# Reshaping an antibody Fv against an SseB N-terminal domain protein

The target is an SseB protein N-terminal domain-containing protein from Pseudonocardiales, possibly just one domain of it: MEDRPVIPPMVYLACDSVDGDDFIVHVRATKDDERAVFVYSAYDRLLNCCGPHQRWVVLPTRNLERVAEHVHFDMILIDIEMPEELRRKAA

The starting Fv, numbered sequentially along each chain: VH: QVQLVQSGAEVKKPGSSVKVSCRASGGILSNFYISWVRQAPGQGLEWMGGINTVSGTAHYAQKFQGRVTITADASTSTAYMELSSLRSEDTAVYYCARVLRLKLAGSPHPLSLLVYWGQGTLVTVSS VL: AIRMTQSPSSVSASVGDRVTITCRASQSDGILLAWYQQKPGKAPKLLIYSNTTLLSGVPSRFSGSGSGTDFTLTISSLQPEDFATYYCQQSENYPVTFGPGTKVDIK

A model of the two together, with the target as the first chain:
């Protein structure tokens, strides 16, 4: 493996909704009943993994643990493909 | 704000057992993995084990296998660590910590980060 | 289990000095490291995860680097509040293992 993934200073957080400064983070139960959120290191990575209709917000990577203070989850998935059945469709 | 509040200090005799509690309060931390870490006076951090409170699956460091039991009660958001057959070298501060896991594409395993820590519980084992 | 070592075991330094702490893992292949700061009488505090990512509120004078088996925590300009013991941690495999710690004393 040439490089391990390096987490950039800003990440794209997958959301169920975004309305101005208000957003609802997309949270998924894993097969081991852990609750996970999806983040992406670049916009093209988000497009490839989630498709063109995924909503998102940008936040500093150093703040990922602060999201956990407000949203119930215990795992962060970085650059992981969104399962097709969960992908957002056109309105 | 997230808080982990542990039970108070204990003085124990060799050969007895101690059970330390760790209650999550504030925020949303009915969360699902708690680690236990101890620190003897003047020594480093030593991971003892942890529990996934949803599945009830516990993992133990080999050094403590057979002497430690880690359990959780989700209805009270409390984890417990019981250490039996106490010896003087078990004198330490015992910490609980909430685990946040980080899974990267290309990594074989998630990272386990100990983000929120309890205040610690001093257990003194003396004859 | 992955064995972690740290060096130096302790260092005395003056305010304003650059302090470098190294951590070495017994195995490599995909280890990502966390760094913790512990002040006397307090629980440890997570500073850095994934080798280089600072938590919010951690001063920018702290930085992490390294890959494979060799990792470094650097304090670019030591401040009085940085008196503490620093631990590295690997967590990709159970059991979770910590380095033995590096004590930083301010002269």
């Amino acid at each position: 493996m040439e490089d391990r993934p390096v987490i950039p200073p800003m990440v794209y957080l997958a959301c169920d909704s975004v309305d101005g400064d208000d957003f609802i983070v997309h949270v998924r139960a894993t097969k081991d009943d852990e609750r996970a959120v999806f983040v992406y290191s670049a916009y093209d990575r988000l497009l490839n993994c989630c498709g063109p209709h995924q909503r998102w917000v940008v936040l500093p990577t150093r703040n990922l643990e602060r999201v956990a203070e407000h949203v119930h989850f215990d795992m962060i998935l970085i650059d992981i493909e969104m399962p097709e059945e969960l992908r957002r469709k056109a309105a | 704000q997230v808080q982990l509040v542990q039970s108070g200090a204990e003085v124990k005799k060799p050969g007895s057992s101690v059970k330390v509690s760790c209650r999550a309060s504030g925020g949303i931390l009915s969360n699902f993995y708690i680690s236990w870490v101890r620190q003897a006076p003047g020594q480093g951090l030593e991971w003892m084990g942890g529990i996934n409170t949803v599945s009830g699956t516990a993992h133990y460091a080999q050094k403590f296998q057979g002497r430690v039991t880690i359990t959780a009660d989700a209805s009270t958001s409390t984890a417990y660590m019981e250490l039996s057959s106490l010896r003087s070298e078990d004198t330490a501060v015992y910490y609980c910590a909430r685990v946040l896991r980080l899974k990267l594409a290309g990594s074989p395993h998630p990272l386990s980060l100990l983000v929120y820590w309890g205040q610690g519980t001093l257990v003194t084992v003396s004859s | 289990a992955i064995r972690m070592t740290q060096s130096p075991s302790s260092v005395s330094a003056s305010v304003g000095d650059r302090v470098t702490i190294t951590c070495r893992a017994s195995q490599s292949d995909g280890i990502l490291l966390a760094w913790y700061q512990q002040k006397p009488g307090k629980a440890p505090k997570l500073l850095i995860y994934s080798n280089t990512t600072l938590l919010s509120g951690v001063p920018s004078r702290f930085s992490g680097s390294g890959s494979g088996t060799d990792f470094t925590l650097t304090i670019s300009s030591l401040q009085p509040e940085d008196f503490a013991t620093y631990y590295c941690q690997q967590s990709e495999n159970y059991p979770v293992t910590f380095g033995p710690g590096t004590k930083v004393d301010i002269k």

Every structure and binding effect described here is predicted by computation, not measured.

Variant 1. The swaps are heavy-chain L102N and L104F and light-chain L55I. In CDR-H3, Leu102 rests on target Ile76 and Ile78, and Leu104 on Ile7 and Ile78, while light-chain Leu55 meets target Glu65. The modeled complex suggests that these swaps greatly loosen binding relative to the starting design, which remains the incumbent. No reliable pose emerges. Polar asparagine and a rigid ring may fit poorly among isoleucines, though no swap is tested alone.

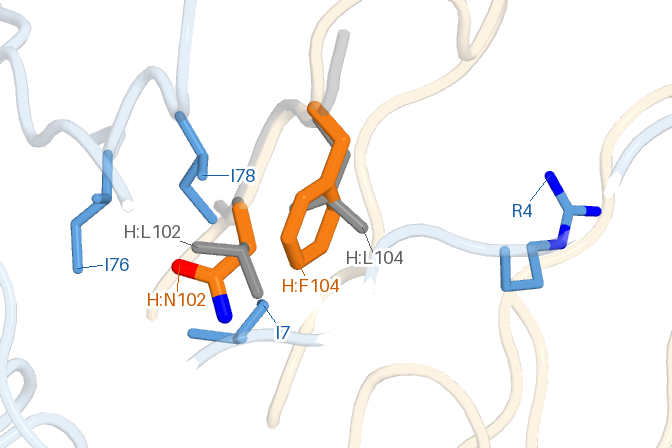
Heavy-chain L102N and L104F near target Ile7, Ile76 and Ile78, with old side chains gray, new ones orange and target residues blue. Here and below, any dashes link polar atoms that lie close in one sampled model; some don't hold up in repeat predictions, and the text doesn't count them.

Variant 2. Heavy-chain R101M and A105I come with light-chain L55N, at the Glu65 contact. Arg101 forms a salt bridge with target Glu34 and backbone hydrogen bonds with Asp74 and Ile76. Ala105 bonds to the backbone of target Ile78 and touches Asp79. Incorporating these swaps is predicted to reduce affinity sharply, and the complex becomes uncertain. Methionine cannot form the salt bridge, and isoleucine may crowd the backbone pairing.

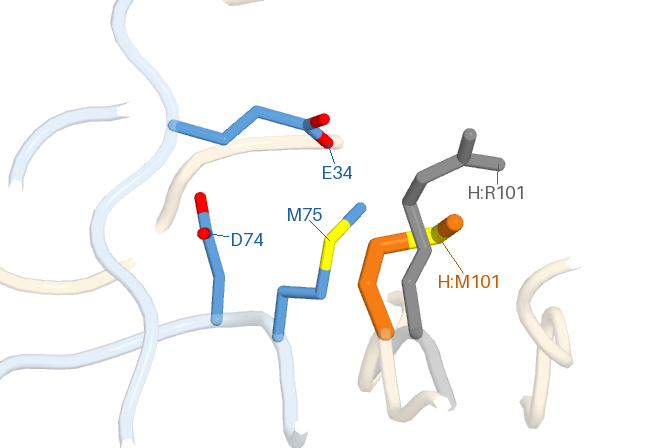
Heavy-chain R101M, overlaid on the earlier pose, with target Glu34, Asp74 and Met75.

Variant 3. Heavy-chain R98N and Y116H alter both ends of CDR-H3, where Arg98 hydrogen-bonds to the backbone of target Phe73 and Tyr116 lies against Glu69. With these in place, predicted binding falls steeply, leaving no trustworthy pose. Asparagine may be too short to reach that backbone.

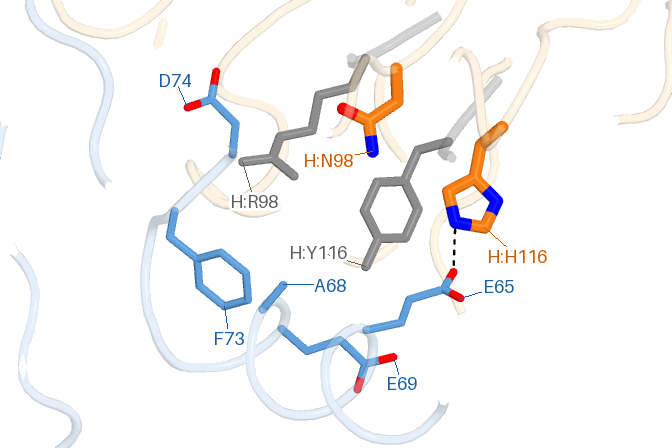
Heavy-chain R98N and Y116H with target Glu69, Phe73 and Asp74.

Variant 4. Heavy-chain Y116L replaces the ring beside target Glu69, and light-chain L32Y changes a CDR-L1 contact with target Arg4. Carrying both, the binder is about unchanged in predicted binding, so the incumbent stays. Leu116 makes no lasting contact, but Tyr32 touches target Pro5 and hydrogen-bonds to its backbone. Gains and losses may cancel.

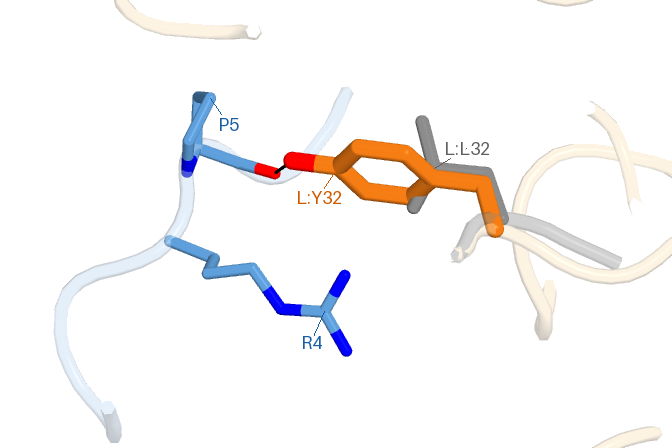
Light-chain L32Y with target Arg4 and Pro5.

Variant 5. Heavy-chain R98F and G106E join light-chain Y49Q. Arg98 bonds to the backbone of target Phe73, Gly106 grazes Arg4, and framework Tyr49 bonds to the backbone of Thr61. The model suggests much looser binding than the incumbent's, without a dependable pose. Phenylalanine cannot donate arginine's hydrogen bond, a plausible but unisolated cause.

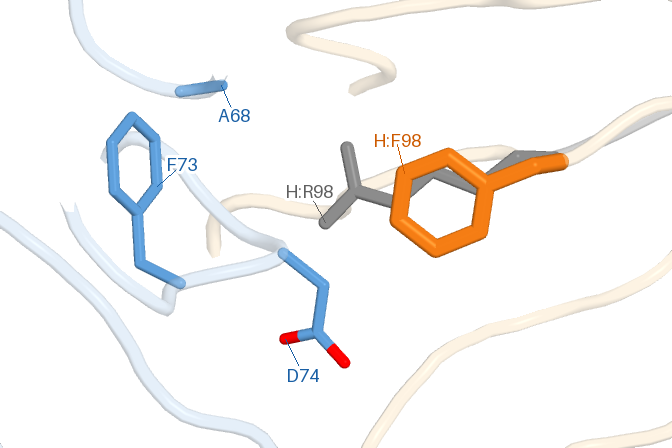
Heavy-chain R98F, overlaid on the earlier pose, with target Ala68, Phe73 and Asp74.

Variant 6. Heavy-chain N31R and V54T change residues that skim target His72 and Asp33, respectively, and light-chain L55A trims the leucine against Glu65. Incorporating them is expected to boost affinity, making this the new incumbent. Arg31 gains a hydrogen bond from its backbone to target His72, and Thr54 settles against Asp33. Ala55 makes little contact, but light-chain Leu54 now meets target Arg62 and Ser56 bonds to Glu65. The smaller side chain may let CDR-L2 settle against this helix, though the swaps share the credit.

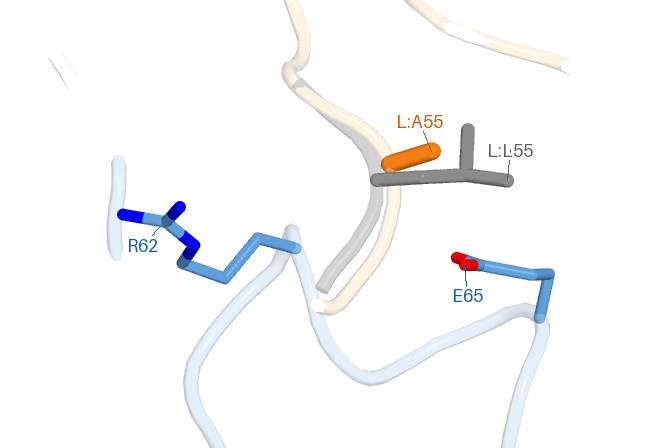
Light-chain L55A with target Arg62 and Glu65.

Variant 7. Heavy-chain L102I and S107Y both lie in CDR-H3. In the incumbent, Leu102 touches target Ile78 and Ser107 has no regular partner. With both in place, predicted binding rises, and the variant takes over. Ile102 spans target Ile76 and Ile78, and Tyr107 covers Val6. Light-chain Asn51 and Thr52 also engage the target's Pro5–Val6 stretch. Burying more nonpolar surface may explain the gain.

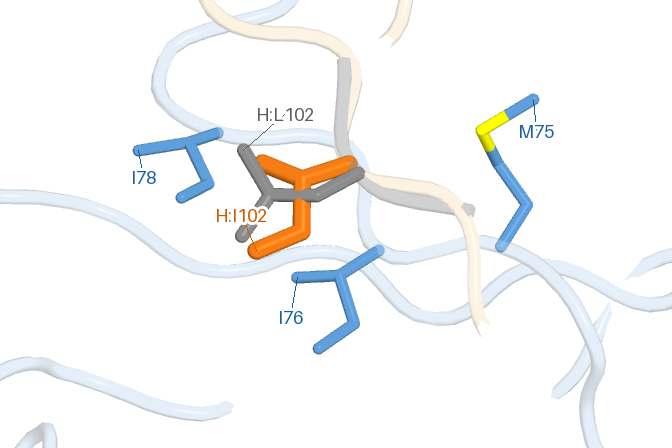
Heavy-chain L102I with target Met75, Ile76 and Ile78.

Variant 8. Heavy-chain I102L restores leucine against target Ile76 and Ile78, while light-chain T53N replaces a contact with Thr61. Carrying these, the binder is essentially level with the incumbent in modeled binding and is not kept. Leu102 holds both isoleucines, so either isomer seems to fit. Asn53 turns to target Ile7 and bonds to its backbone, apparently an even trade.

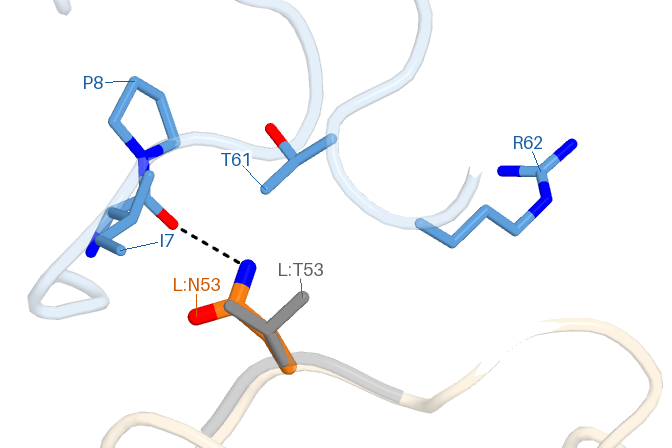
Light-chain T53N with target Ile7, Pro8, Thr61 and Arg62.

Variant 9. Heavy-chain Y33L accompanies light-chain N51V and T53V. Tyr33 in CDR-H1 brushes target Asp74, while Asn51 and Thr53 in CDR-L2 touch Val6 and Thr61. The modeled complex suggests little change in binding, and the incumbent stands. Both valines keep the old partners, so polar groups seem optional there. Leu33 fits against target Glu34 and Asp74, but heavy-chain Leu100 leaves Glu65, perhaps offsetting this.

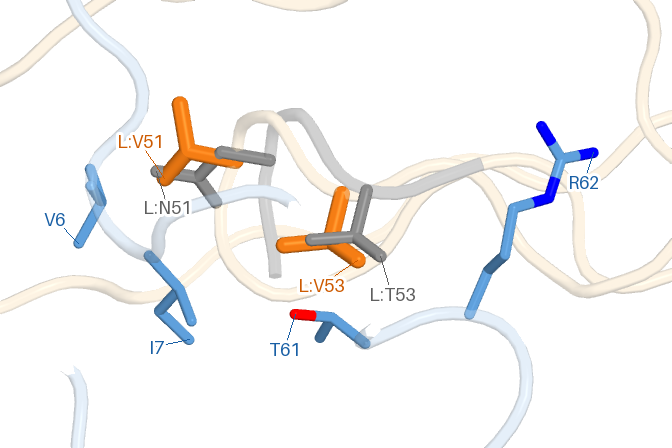
Light-chain N51V and T53V with target Val6, Ile7 and Thr61.

Variant 10. Heavy-chain Y33L, beside target Asp74, now pairs with heavy-chain Y107L, which replaces the ring on Val6. Incorporating both is not expected to alter affinity much, so neither is retained. Leu33 again meets target Glu34 and Asp74, and heavy-chain Asn52 bonds to the backbone of Asp32 and Asp33. Leu107 loses hold of Val6, which may cancel those gains.

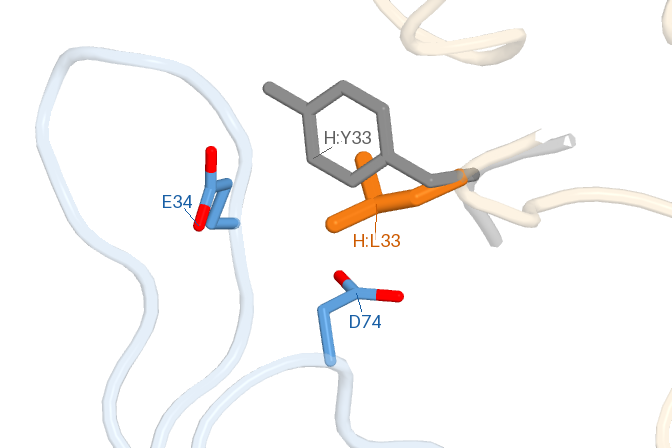
Heavy-chain Y33L with target Glu34 and Asp74.

Variant 11. The swaps are heavy-chain N52D and K103G. Asn52 in CDR-H2 skims target Asp32, Asp33 and Glu34, while Lys103 pairs its backbone with Ile76 and Ile78 and leans on Leu77. With these in place, predicted binding falls below the incumbent's. Gly103 keeps the backbone bonds but loses Leu77, and Asp52 finds no stable partner. Lost packing, added flexibility and repulsion from the acidic patch could each contribute.

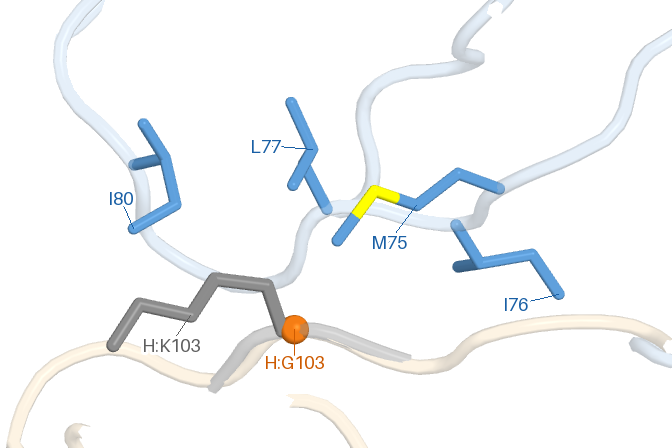
Heavy-chain K103G with target Met75, Ile76 and Leu77.

Variant 12. Heavy-chain L100I changes a residue nestled among target Glu65, Phe73, Asp74 and Ile76. Light-chain Y94K changes one in CDR-L3 that grazes Asp32 and Glu34. Carrying both, the binder is about unchanged in computed binding, and the incumbent remains. Ile100 keeps only Phe73 and Ile76, suggesting that these nonpolar partners matter most. Lys94 is near Glu34 but forms no salt bridge.

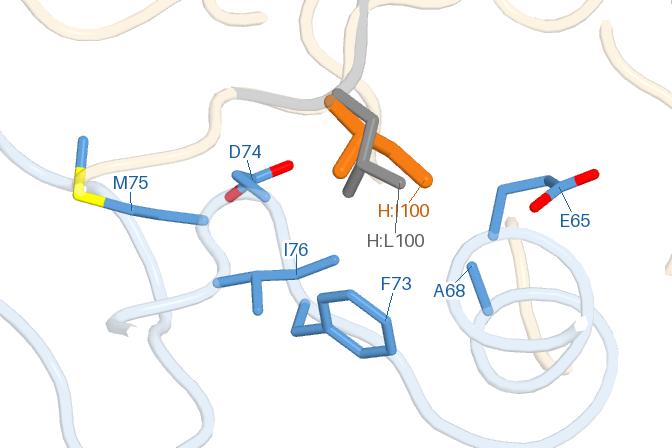
Heavy-chain L100I with target Glu65, Phe73, Asp74 and Ile76.

Variant 13. Heavy-chain Y33I replaces the tyrosine brushing target Asp74, and light-chain Y49Q the one bonded to the backbone of Thr61. The model suggests that the pair tightens binding, and it becomes the incumbent. Ile33 lies against target Glu34 and Asp74, while Gln49 gives up the hydrogen bond. Heavy-chain Asn52 bonds to the backbone of target Asp33, Leu100 reaches Ala68, and Arg101 adds packing with Glu34. Removing two rings may allow closer seating. Leu33 made similar contacts without a net gain, however, so contacts alone do not explain the result.

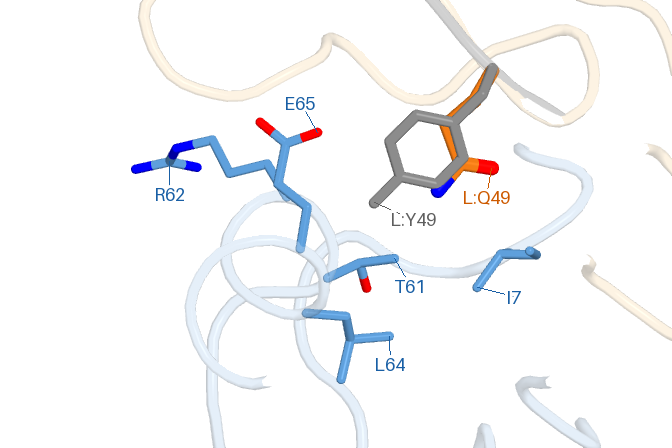
Light-chain Y49Q with target Ile7, Thr61 and Arg62.

Variant 14. Heavy-chain R31Q and F32W sit in CDR-H1, where the Arg31 backbone bonds to target His72 and Phe32 grazes Asp74. Incorporating them is predicted to leave affinity about the same, and the incumbent holds. Gln31 keeps the bond, which needs no particular side chain, and also rests on His72. Trp32 adds no real contact despite its size.

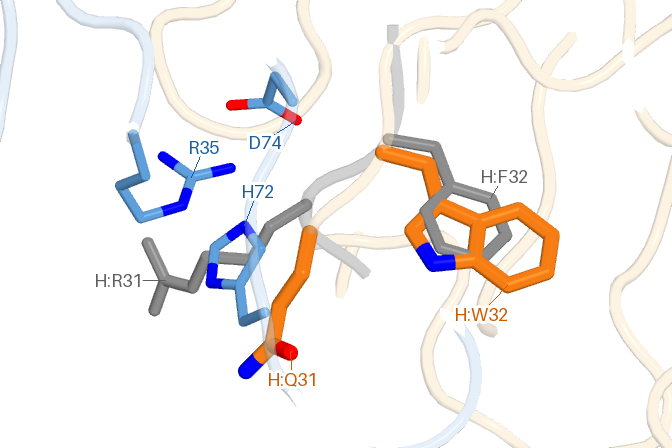
Heavy-chain R31Q and F32W with target Arg35, His72 and Asp74.

Variant 15. Heavy-chain I28V shortens a CDR-H1 side chain lying on target His70 and Val71, and light-chain L32R replaces one that skims Val6. With both in place, predicted binding falls. Neither new residue holds a contact, and heavy-chain Tyr107 shifts from target Val6 to Arg4. Valine may be too short, and arginine may be unwelcome near target Arg4.

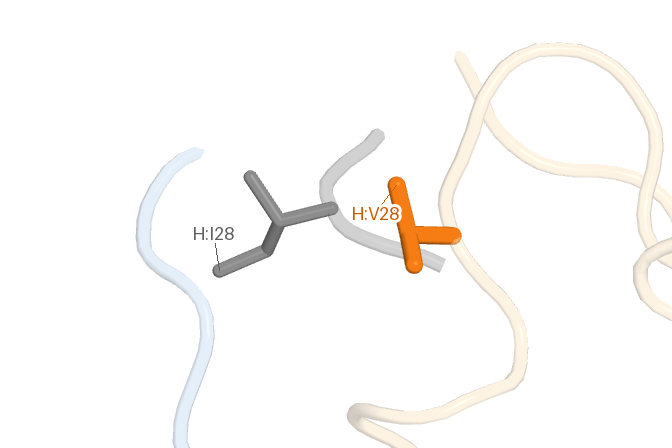
Heavy-chain I28V, with the earlier binder overlaid on the new pose and no target residue close enough to draw.

The best design is variant 13, with a confidently modeled interface and far better predicted binding than the start. It carries heavy-chain N31R, Y33I, V54T, L102I and S107Y, plus light-chain Y49Q and L55A.

Its sequence: VH: QVQLVQSGAEVKKPGSSVKVSCRASGGILSRFIISWVRQAPGQGLEWMGGINTTSGTAHYAQKFQGRVTITADASTSTAYMELSSLRSEDTAVYYCARVLRIKLAGYPHPLSLLVYWGQGTLVTVSS VL: AIRMTQSPSSVSASVGDRVTITCRASQSDGILLAWYQQKPGKAPKLLIQSNTTLASGVPSRFSGSGSGTDFTLTISSLQPEDFATYYCQQSENYPVTFGPGTKVDIK

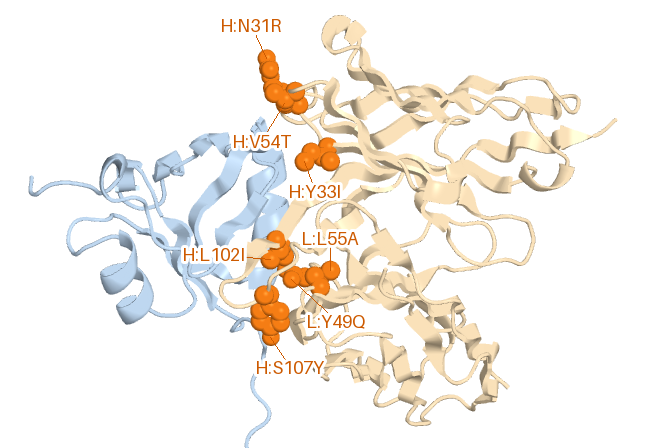
The final complex, with the target pale blue, the binder pale orange and changed side chains as orange spheres.

The predictions favor a CDR-H3 that pairs backbone to backbone with target residues 74 to 78, through heavy-chain Arg101, Lys103 and Ala105. Branched nonpolar side chains at heavy-chain 100, 102 and 104 cover target Phe73, Ile76 and Ile78, with leucine or isoleucine acceptable at the first two. Heavy-chain Arg98 reaches the backbone of target Phe73, Arg101 answers Glu34, and the long side chain at 103 covers Leu77.

Around this core, the favored design has heavy-chain Ile28 on target His70 and Val71, Ile33 beside Glu34 and Asp74, neutral Asn52 at the acidic loop, and Tyr107 on Val6. Light-chain positions 50 to 53 contact the target's N-terminal stretch and Thr61, with small Ala55 nearby and either polar residues or valine tolerated at 51 and 53.

Since swaps always came in groups, the cautions are inferences. The predictions argue against replacing heavy-chain Arg98 or Arg101, introducing a polar residue at 102, bulk at 104 or 105 or glycine at 103, shortening Ile28, and bringing like charges together at heavy-chain 52 or light-chain 32.